# Nanobody swaps against a Clostridium RelE-family toxin

The target was the RelE-family toxin component of a Clostridium toxin-antitoxin system.

Target sequence: MDIGYSDKKVQKICENKKEAIKKLGQDVALKMFQRLQWIAKAPNLDFFNTSYKFLRLHKLSGNYDGMYALDINKQYRLIFYPCNEEGEPDTESDFKSISIVTIQEVSKHYE

Starting nanobody, numbered sequentially along the chain: DVQLVESGGGSVQAGGSLRLSCAASGKTDSISQMGWFRQAPGKEREGVAAGHRLLDVTYYADSVKGRFTVSLDNAENTVYLQMNSLKPEDTALYYCAASFMLLTLSRMGRAADYWGQGTQVTVSS

Folding the sequences together gives this model.
Amino acid sequence: MDIGYSDKKVQKICENKKEAIKKLGQDVALKMFQRLQWIAKAPNLDFFNTSYKFLRLHKLSGNYDGMYALDINKQYRLIFYPCNEEGEPDTESDFKSISIVTIQEVSKHYE
Amino acid sequence: DVQLVESGGGSVQAGGSLRLSCAASGKTDSISQMGWFRQAPGKEREGVAAGHRLLDVTYYADSVKGRFTVSLDNAENTVYLQMNSLKPEDTALYYCAASFMLLTLSRMGRAADYWGQGTQVTVSS
Repeated sequence: MDIGYSDKKVQKICENKKEAIKKLGQDVALKMFQRLQWIAKAPNLDFFNTSYKFLRLHKLSGNYDGMYALDINKQYRLIFYPCNEEGEPDTESDFKSISIVTIQEVSKHYE
Repeated sequence: DVQLVESGGGSVQAGGSLRLSCAASGKTDSISQMGWFRQAPGKEREGVAAGHRLLDVTYYADSVKGRFTVSLDNAENTVYLQMNSLKPEDTALYYCAASFMLLTLSRMGRAADYWGQGTQVTVSS
């Protein structure tokens, strides 16, 4: 799948090892890169409802309405929105037709 | 500002091998992906191979799978293309490209941030 970024700060965290380790720590950074690698290799978003169910792909609400999360660990998640072939947000199509995602945020959440 | 300089092109008989190199210089810290494209006379430019500097992700055109290998040397900011079992249809001008993010070959062909000047590869029968 293609991976876009909502802004340059998010892009730098996701695409630069030193910046990722600085912002997230080594353990979270390496797990984040593994998720990005799995996204890159996956043919479409439905792959995460079938082969990678343990990452708990789920829809978000509120300030993140229209976005989805994948687990990095119990503290961190990867937040993104699915995109159509033009790279625009697409919350209506079947995940089998989604081959582009835009990373919005790598965020810590509290349990 | 990034400059890309290709080398290693030349003429070779069918079945032969060549190794292309592309060195990046300037502000290279933002480069995440480097790759190779080619254009034969009268044809559209096509993606050949690309690799990501950080992730274990590589892309290959179907026409080169099993014959070509892309690899990166992050310390030297260099991408390589090992071309084996060359065919006359591999004759083209080969371009290095660099991107700030992970892209498929098709999308990289439209959205790469930097391009080299190209190096000629000629395969004779």

All structures and outcomes here were computed, and none was confirmed by experiment.

## His52Glu and Tyr59Ile

With His52Glu and Tyr59Ile in CDR2, the candidate was a poorer predicted binder than its parent, the starting design. His52 had hydrogen-bonded to target Glu15, while Tyr59 only grazed target Ala40. The candidate could not be placed reliably, leaving its contacts unknown. A glutamate facing Glu15 would be expected to repel it, although neither swap was tested alone.

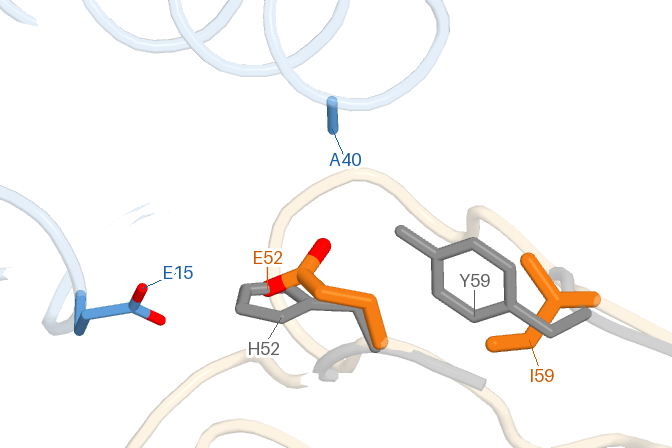
His52Glu and Tyr59Ile, overlaid on the parent's pose near target Glu15 and Ala40, with old side chains gray, new ones orange and target residues blue. In every panel, a dashed line is a polar contact in that particular model; the description keeps to bonds found in a majority of the models.

## Arg107Tyr

Arg107Tyr, in CDR3, gave a poorer predicted binder. The arginine had rested against target Asp2 and formed a salt bridge with it. No trustworthy pose emerged with tyrosine, which lacks the positive charge, suggesting that the salt bridge helped anchor the loop. The starting design remained the parent.

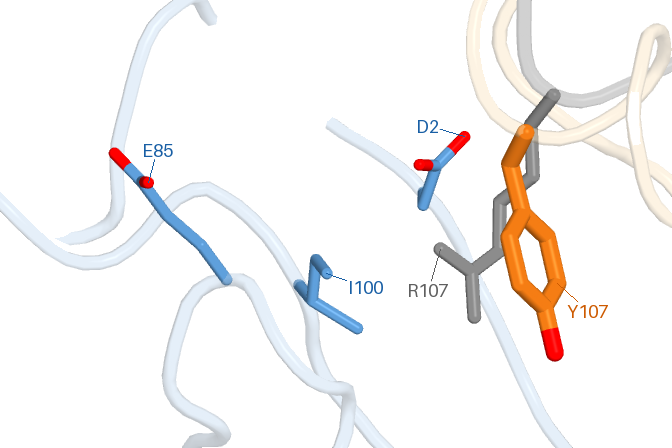
Arg107Tyr with target Asp2, Glu85 and Ile100.

## Leu54Val

The CDR2 swap Leu54Val made a better predicted binder and became the new parent. Leucine had lain against target Asn16, Lys17 and Phe33; valine kept Lys17 and Phe33 but traded Asn16 for Glu15.

The binder's Ser32 gained a hydrogen bond to target Gln11, His52 settled against Glu15, and Tyr59 bonded to the backbone of Ala40. Ser32 lost its packing with Glu15, Met101 left target Tyr5, and Thr104 lost its side-chain bond to Asp2. The shorter residue may have let the loops seat more favorably overall.

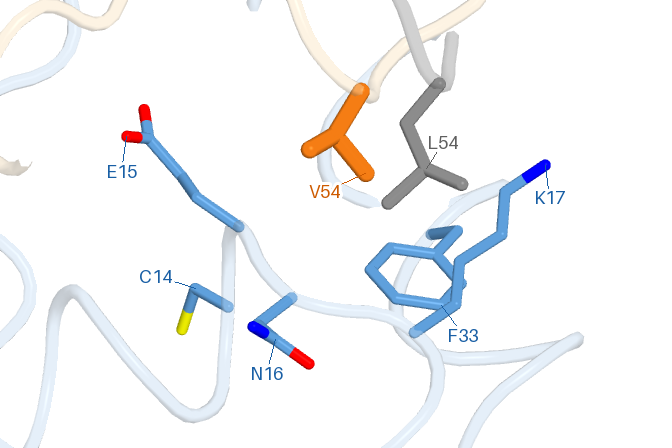
Leu54Val with target Glu15, Asn16, Lys17 and Phe33.

## Leu55Ile and Asp56Ser

Combining Leu55Ile and Asp56Ser in CDR2 produced a poorer predicted binder, and the parent stood. Leu55 had covered target Phe33, Leu36 and Gln37 on a helix, whereas isoleucine missed Phe33. Ser56 preserved the backbone hydrogen bond to Gln37, but the binder's Val57 lost contact with that residue. Reduced packing was a plausible cause, though losing the aspartate could also have mattered.

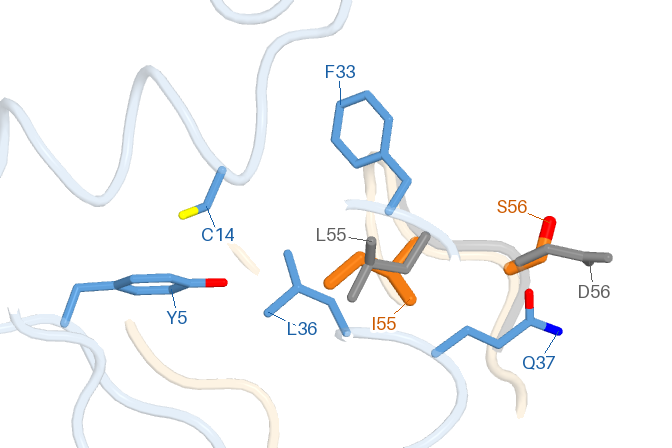
Leu55Ile and Asp56Ser with target Phe33, Leu36 and Gln37.

## Thr104Ile

A better predicted binder came from Thr104Ile in CDR3, and it was carried forward. Both residues made a backbone hydrogen bond to target Asp2, so the contacts did not explain the gain. Isoleucine retains threonine's branch at the beta carbon while replacing the hydroxyl with hydrocarbon, which may have suited a position where the side chain no longer formed a hydrogen bond.

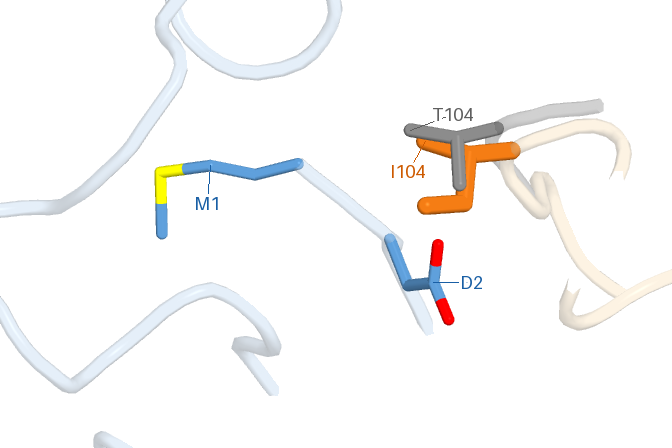
Thr104Ile with target Met1 and Asp2.

## Leu102Ile

The candidate carrying Leu102Ile in CDR3 was a poorer predicted binder and was set aside. Leu102 had paired its backbone with that of target Ile3, on a strand, while its side chain touched both Ile3 and Ala40. Isoleucine kept the Ile3 interactions but lost Ala40. Leucine's shape apparently bridged strand and helix more effectively.

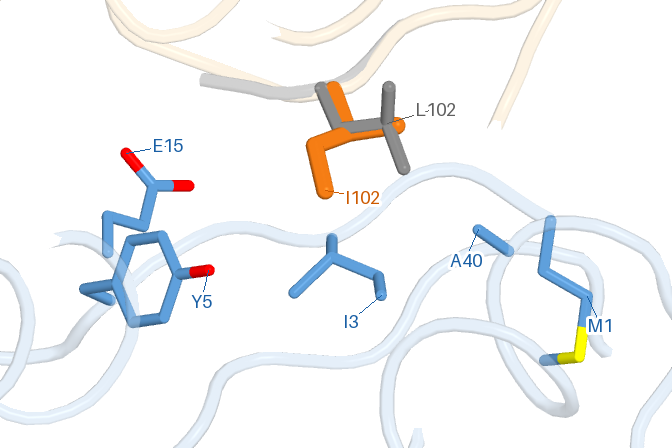
Leu102Ile with target Ile3 and Ala40.

## Ser32Phe and Leu55Pro

Ser32Phe in CDR1 and Leu55Pro in CDR2 yielded a far poorer predicted binder, and neither was kept. Ser32 had hydrogen-bonded to target Gln11 and Glu15, and Leu55 had covered the patch around Phe33. The new binding arrangement was too uncertain to interpret. Phenylalanine removes the hydroxyl and adds bulk, while proline shortens the side chain and constrains the backbone, so either could have been responsible.

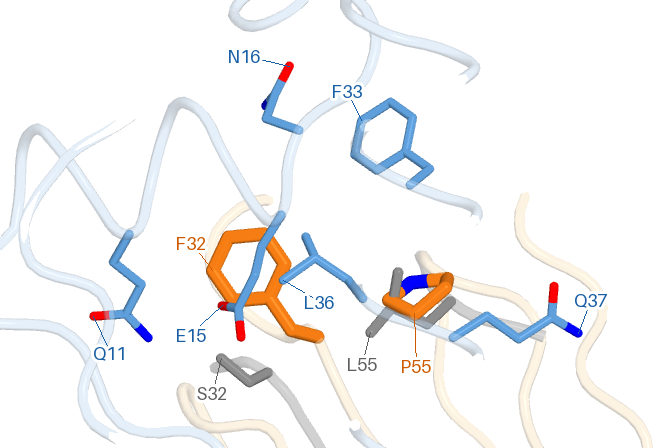
Ser32Phe and Leu55Pro with target Gln11, Glu15, Phe33, Leu36 and Gln37.

## Leu102Met

Leu102Met left the nanobody a poorer predicted binder, so leucine stayed. Methionine reproduced the backbone pairing with target Ile3 and the contacts with Ile3 and Ala40. Elsewhere, however, the binder's Asp56 lost its backbone bond to target Gln37, and Met101 lost contact with Ile3. The longer, more flexible side chain may have filled the site at its neighbors' expense.

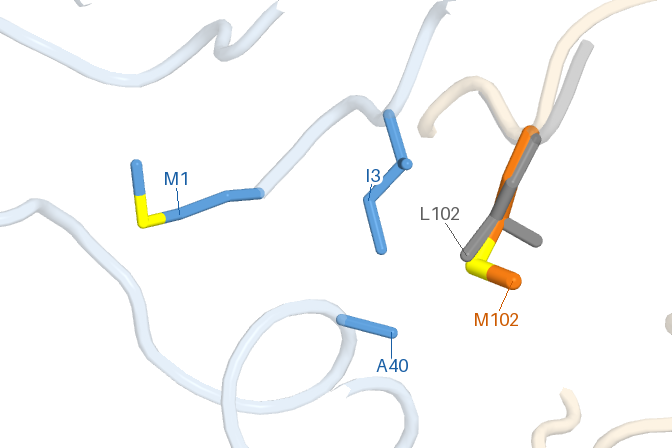
Leu102Met with target Met1, Ile3 and Ala40.

## Leu55Val

On its own, Leu55Val made a poorer predicted binder and was dropped. Like isoleucine, valine retained target Leu36 and Gln37 but missed Phe33; the binder's Val54 also lost target Lys17. This single swap supported the inference that leucine's reach toward Phe33 mattered.

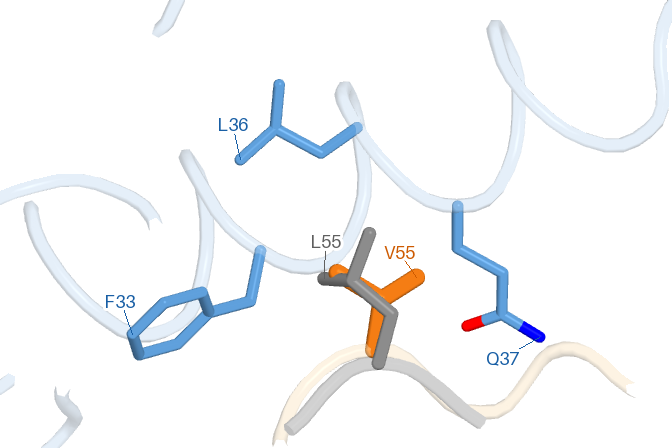
Leu55Val with target Phe33, Leu36 and Gln37.

## Met101Arg and Leu103Tyr

Together, the CDR3 swaps Met101Arg and Leu103Tyr gave a better predicted binder, which became the parent. Methionine had touched target Ile3 and Gly4, while arginine retained only Gly4. Tyr103 lay against target Asp2, as leucine had. The binder's Ile104 gained contact with target Met1, and Ser30 lost a backbone bond to Gln11. The Met1 packing or added positive charge near Asp2 may have helped, but neither swap could be credited separately.

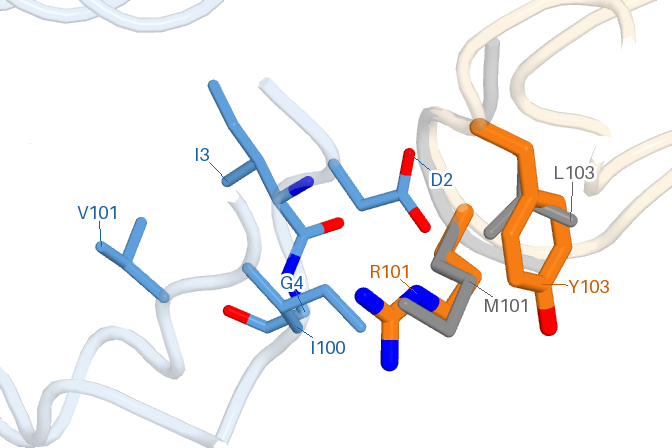
Met101Arg and Leu103Tyr with target Asp2, Ile3 and Gly4.

## Phe100Arg and Ala111Arg

Adding Phe100Arg and Ala111Arg to CDR3 produced a far better predicted binder, and both were carried forward. The binder's Arg100 kept the backbone hydrogen bond that phenylalanine had made to target Gln11. Ala111 had lacked a consistent partner, but Arg111 reached the backbone of Glu85 in a target loop. That bond and the extra positive charge near acidic target residues were possible contributors, though the pair did not reveal each swap's share.

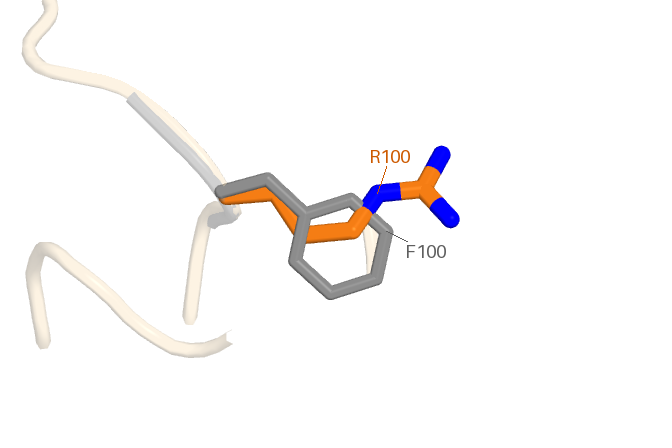
Phe100Arg, with no target residue near enough to be drawn.

## Tyr59Trp and Arg101His

The candidate with Tyr59Trp in CDR2 and Arg101His in CDR3 was a far poorer predicted binder and was discarded. Tyr59 had bonded to the backbone of target Ala40, while Arg101 now only brushed the strands around Gly4 and Val101. No dependable pose was found. Tryptophan is bulkier and lacks tyrosine's hydroxyl, which could have disrupted the Ala40 bond, but a cost from histidine could not be excluded.

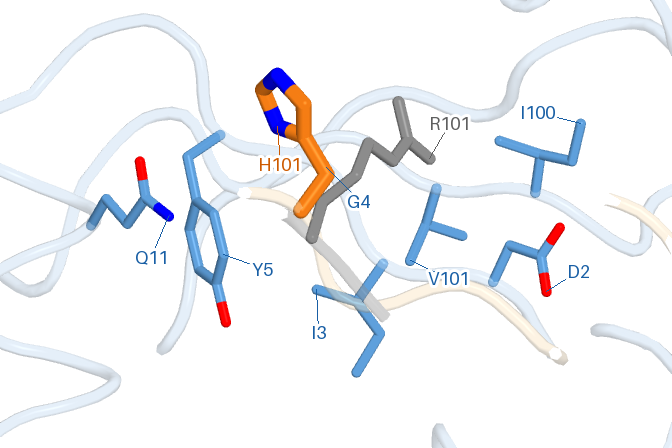
Arg101His with target Asp2, Ile3, Gly4, Ile100 and Val101.

## Arg101Tyr

Arg101Tyr was about as good a predicted binder as the parent, which was retained. Where arginine had made only glancing contacts, tyrosine lay against target Gly4, Tyr5 and Gln11, and the binder's Asp56 gained a backbone bond to target Lys41. The added contacts brought no net benefit, and a positive charge at this position appeared dispensable.

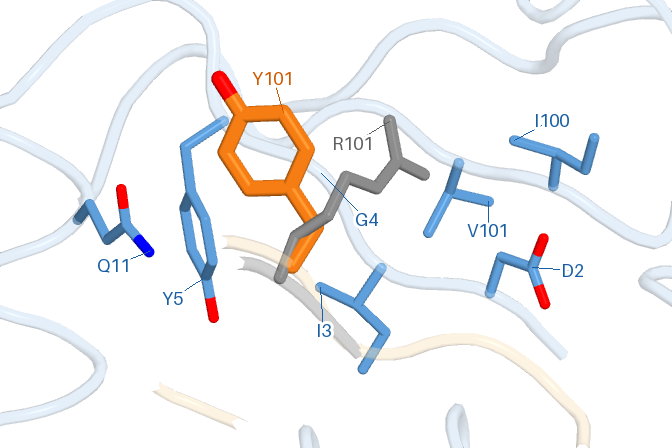
Arg101Tyr with target Gly4, Tyr5 and Gln11.

## Tyr59Leu and Leu102Ile

Pairing Tyr59Leu with Leu102Ile gave a far poorer predicted binder, leaving the parent unchanged. Leu59 could not replace tyrosine's hydrogen bond to target Ala40 and found no lasting partner. Ile102 again held target Ile3 but lost Ala40. The backbone bond to target Gln37 also shifted from the binder's Asp56 to Leu55. Loosening the hold on Ala40 from both loops probably contributed, and Leu102Ile had already been unfavorable alone.

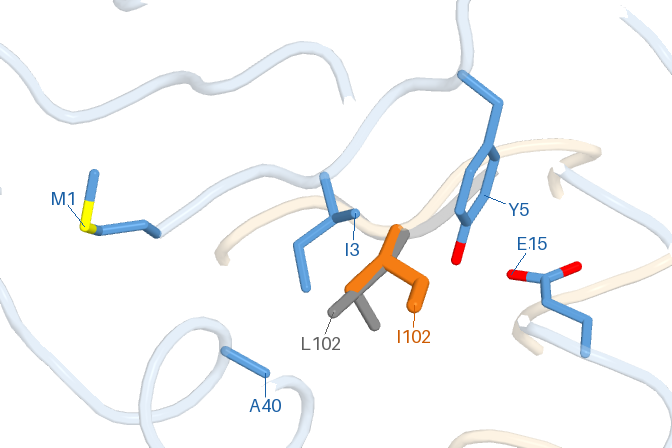
Leu102Ile with target Ile3, Tyr5 and Ala40.

## Leu55Phe and Tyr103Trp

Leu55Phe and Tyr103Trp resulted in a far poorer predicted binder and were not kept. Phe55 retained target Leu36 but exchanged Phe33 and Gln37 for Ile3 and Ala40. Trp103 touched target Asp2, as tyrosine had.

The binder's Ser30 regained its backbone bond to Gln11 and Arg101 met Ile3, but His52, Val54 and Val57 lost their packing with target Glu15, Lys17 and Gln37, respectively. The ring at position 55 may have displaced CDR2, although tryptophan's role remained unresolved.

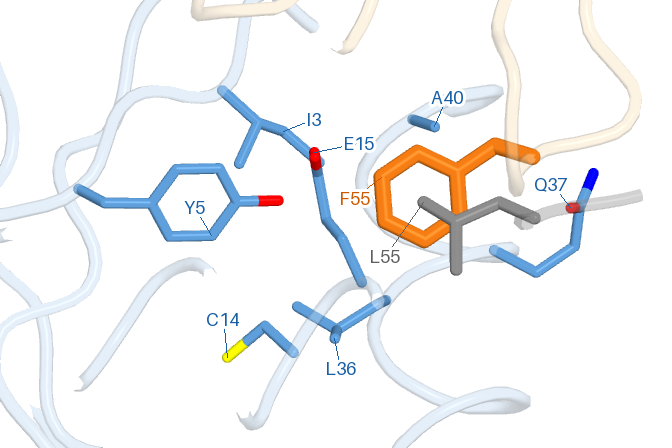
Leu55Phe with target Ile3, Leu36, Gln37 and Ala40.

## Ile104Leu

Ile104Leu alone made a far poorer predicted binder, so isoleucine stayed. Leucine kept the backbone bond to target Asp2 but lost Met1. Although the binder's Ser30 gained a backbone bond to Gln11, Val54, Leu55 and Val57 lost target Lys17, Phe33 and Gln37, respectively. Hydrophobicity was apparently insufficient here; isoleucine's beta branch may have helped hold CDR3 in a shape that also let CDR2 fit.

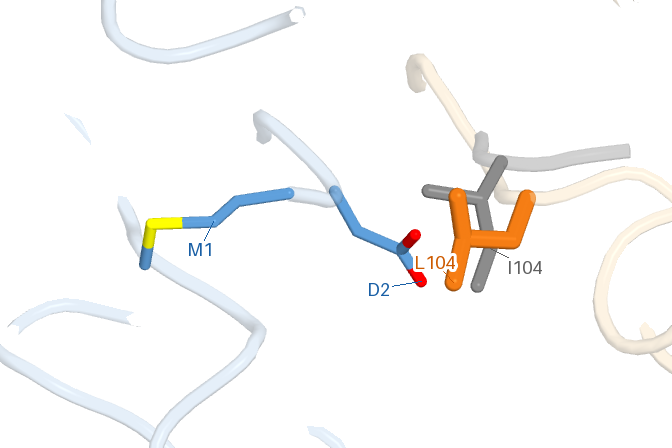
Ile104Leu with target Met1 and Asp2.

## Arg100Thr

With Arg100Thr, the candidate was a far poorer predicted binder and did not replace the parent. The backbone bond to target Gln11 survived, but the binder's Ser32 lost its own bond to Gln11, and Arg107 lost a salt bridge with target Glu85. Arg100 therefore seemed to act indirectly, perhaps through charge or loop shape, since its direct contact did not explain the difference.

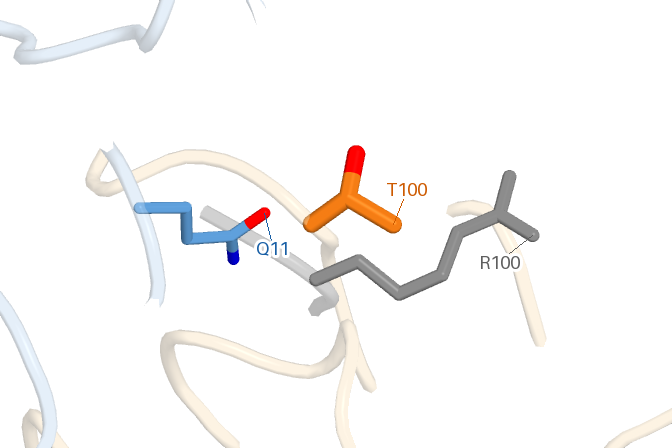
Arg100Thr with target Gln11.

## Leu55His and Ile104Thr

Leu55His and Ile104Thr together made a far poorer predicted binder, and the parent was retained. The swaps put polar residues where Leu55 had met target Phe33, Leu36 and Gln37 and where Ile104 had met Met1. The pose was too uncertain to assign new contacts. Threonine had already fared worse than isoleucine at position 104, and histidine plausibly added a mismatch with the hydrophobic helix patch.

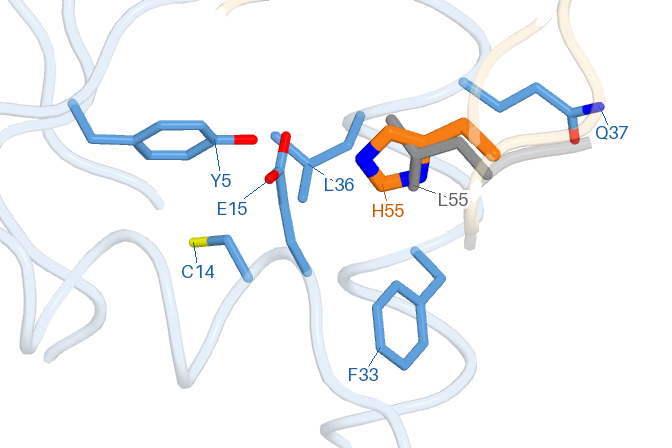
Leu55His with target Phe33, Leu36 and Gln37.

## The resulting design

The best design carried Leu54Val, Phe100Arg, Met101Arg, Leu103Tyr, Thr104Ile and Ala111Arg. It was a far better predicted binder than the start, with a confidently modelled interface.

Final sequence: DVQLVESGGGSVQAGGSLRLSCAASGKTDSISQMGWFRQAPGKEREGVAAGHRVLDVTYYADSVKGRFTVSLDNAENTVYLQMNSLKPEDTALYYCAASRRLYILSRMGRRADYWGQGTQVTVSS

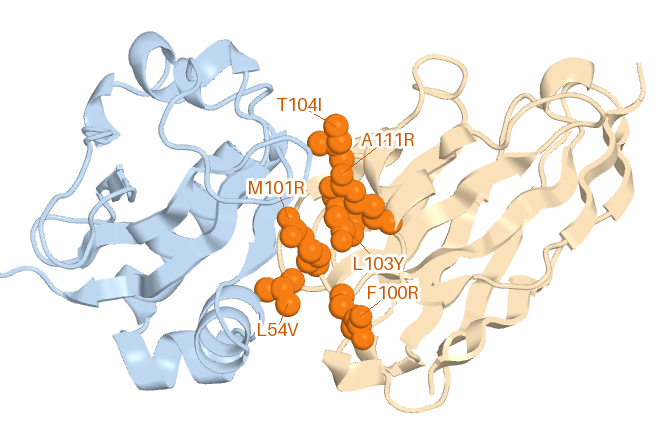
The whole final complex, with the target pale blue, the binder pale orange and side chains that differ from the start as orange spheres.

## What the predictions favored for this target

Against the target's helices, the predictions favored closely fitting aliphatic residues on the binder: a compact Val54 beside target Lys17 and Phe33, and Leu55 across Phe33, Leu36 and Gln37. The binder's Ser32 and His52 supplied hydrogen bonds to target Glu15, and Tyr59 bonded to the Ala40 backbone. These polar residues seemed worth keeping, although each was changed only in a paired swap.

Along the target's first strand, the binder's CDR3 did best with Leu102 bridging target Ile3 and Ala40, and with hydrophobic, beta-branched Ile104 beside Met1. Arginine was favored at binder position 107, where it ultimately formed salt bridges with target Asp2 and Glu85, and at position 100. Arg111 and Tyr103 belonged to favorable pairs but were never isolated, while position 101 accepted arginine or tyrosine.

The predictions argued against removing Arg100 or Arg107 and, less conclusively, against placing an acid opposite target Glu15 or bulk at binder position 32. They also disfavored treating hydrophobic residues as interchangeable: at binder positions 55, 102 and 104, even a change in length or branching gave a poorer predicted binder.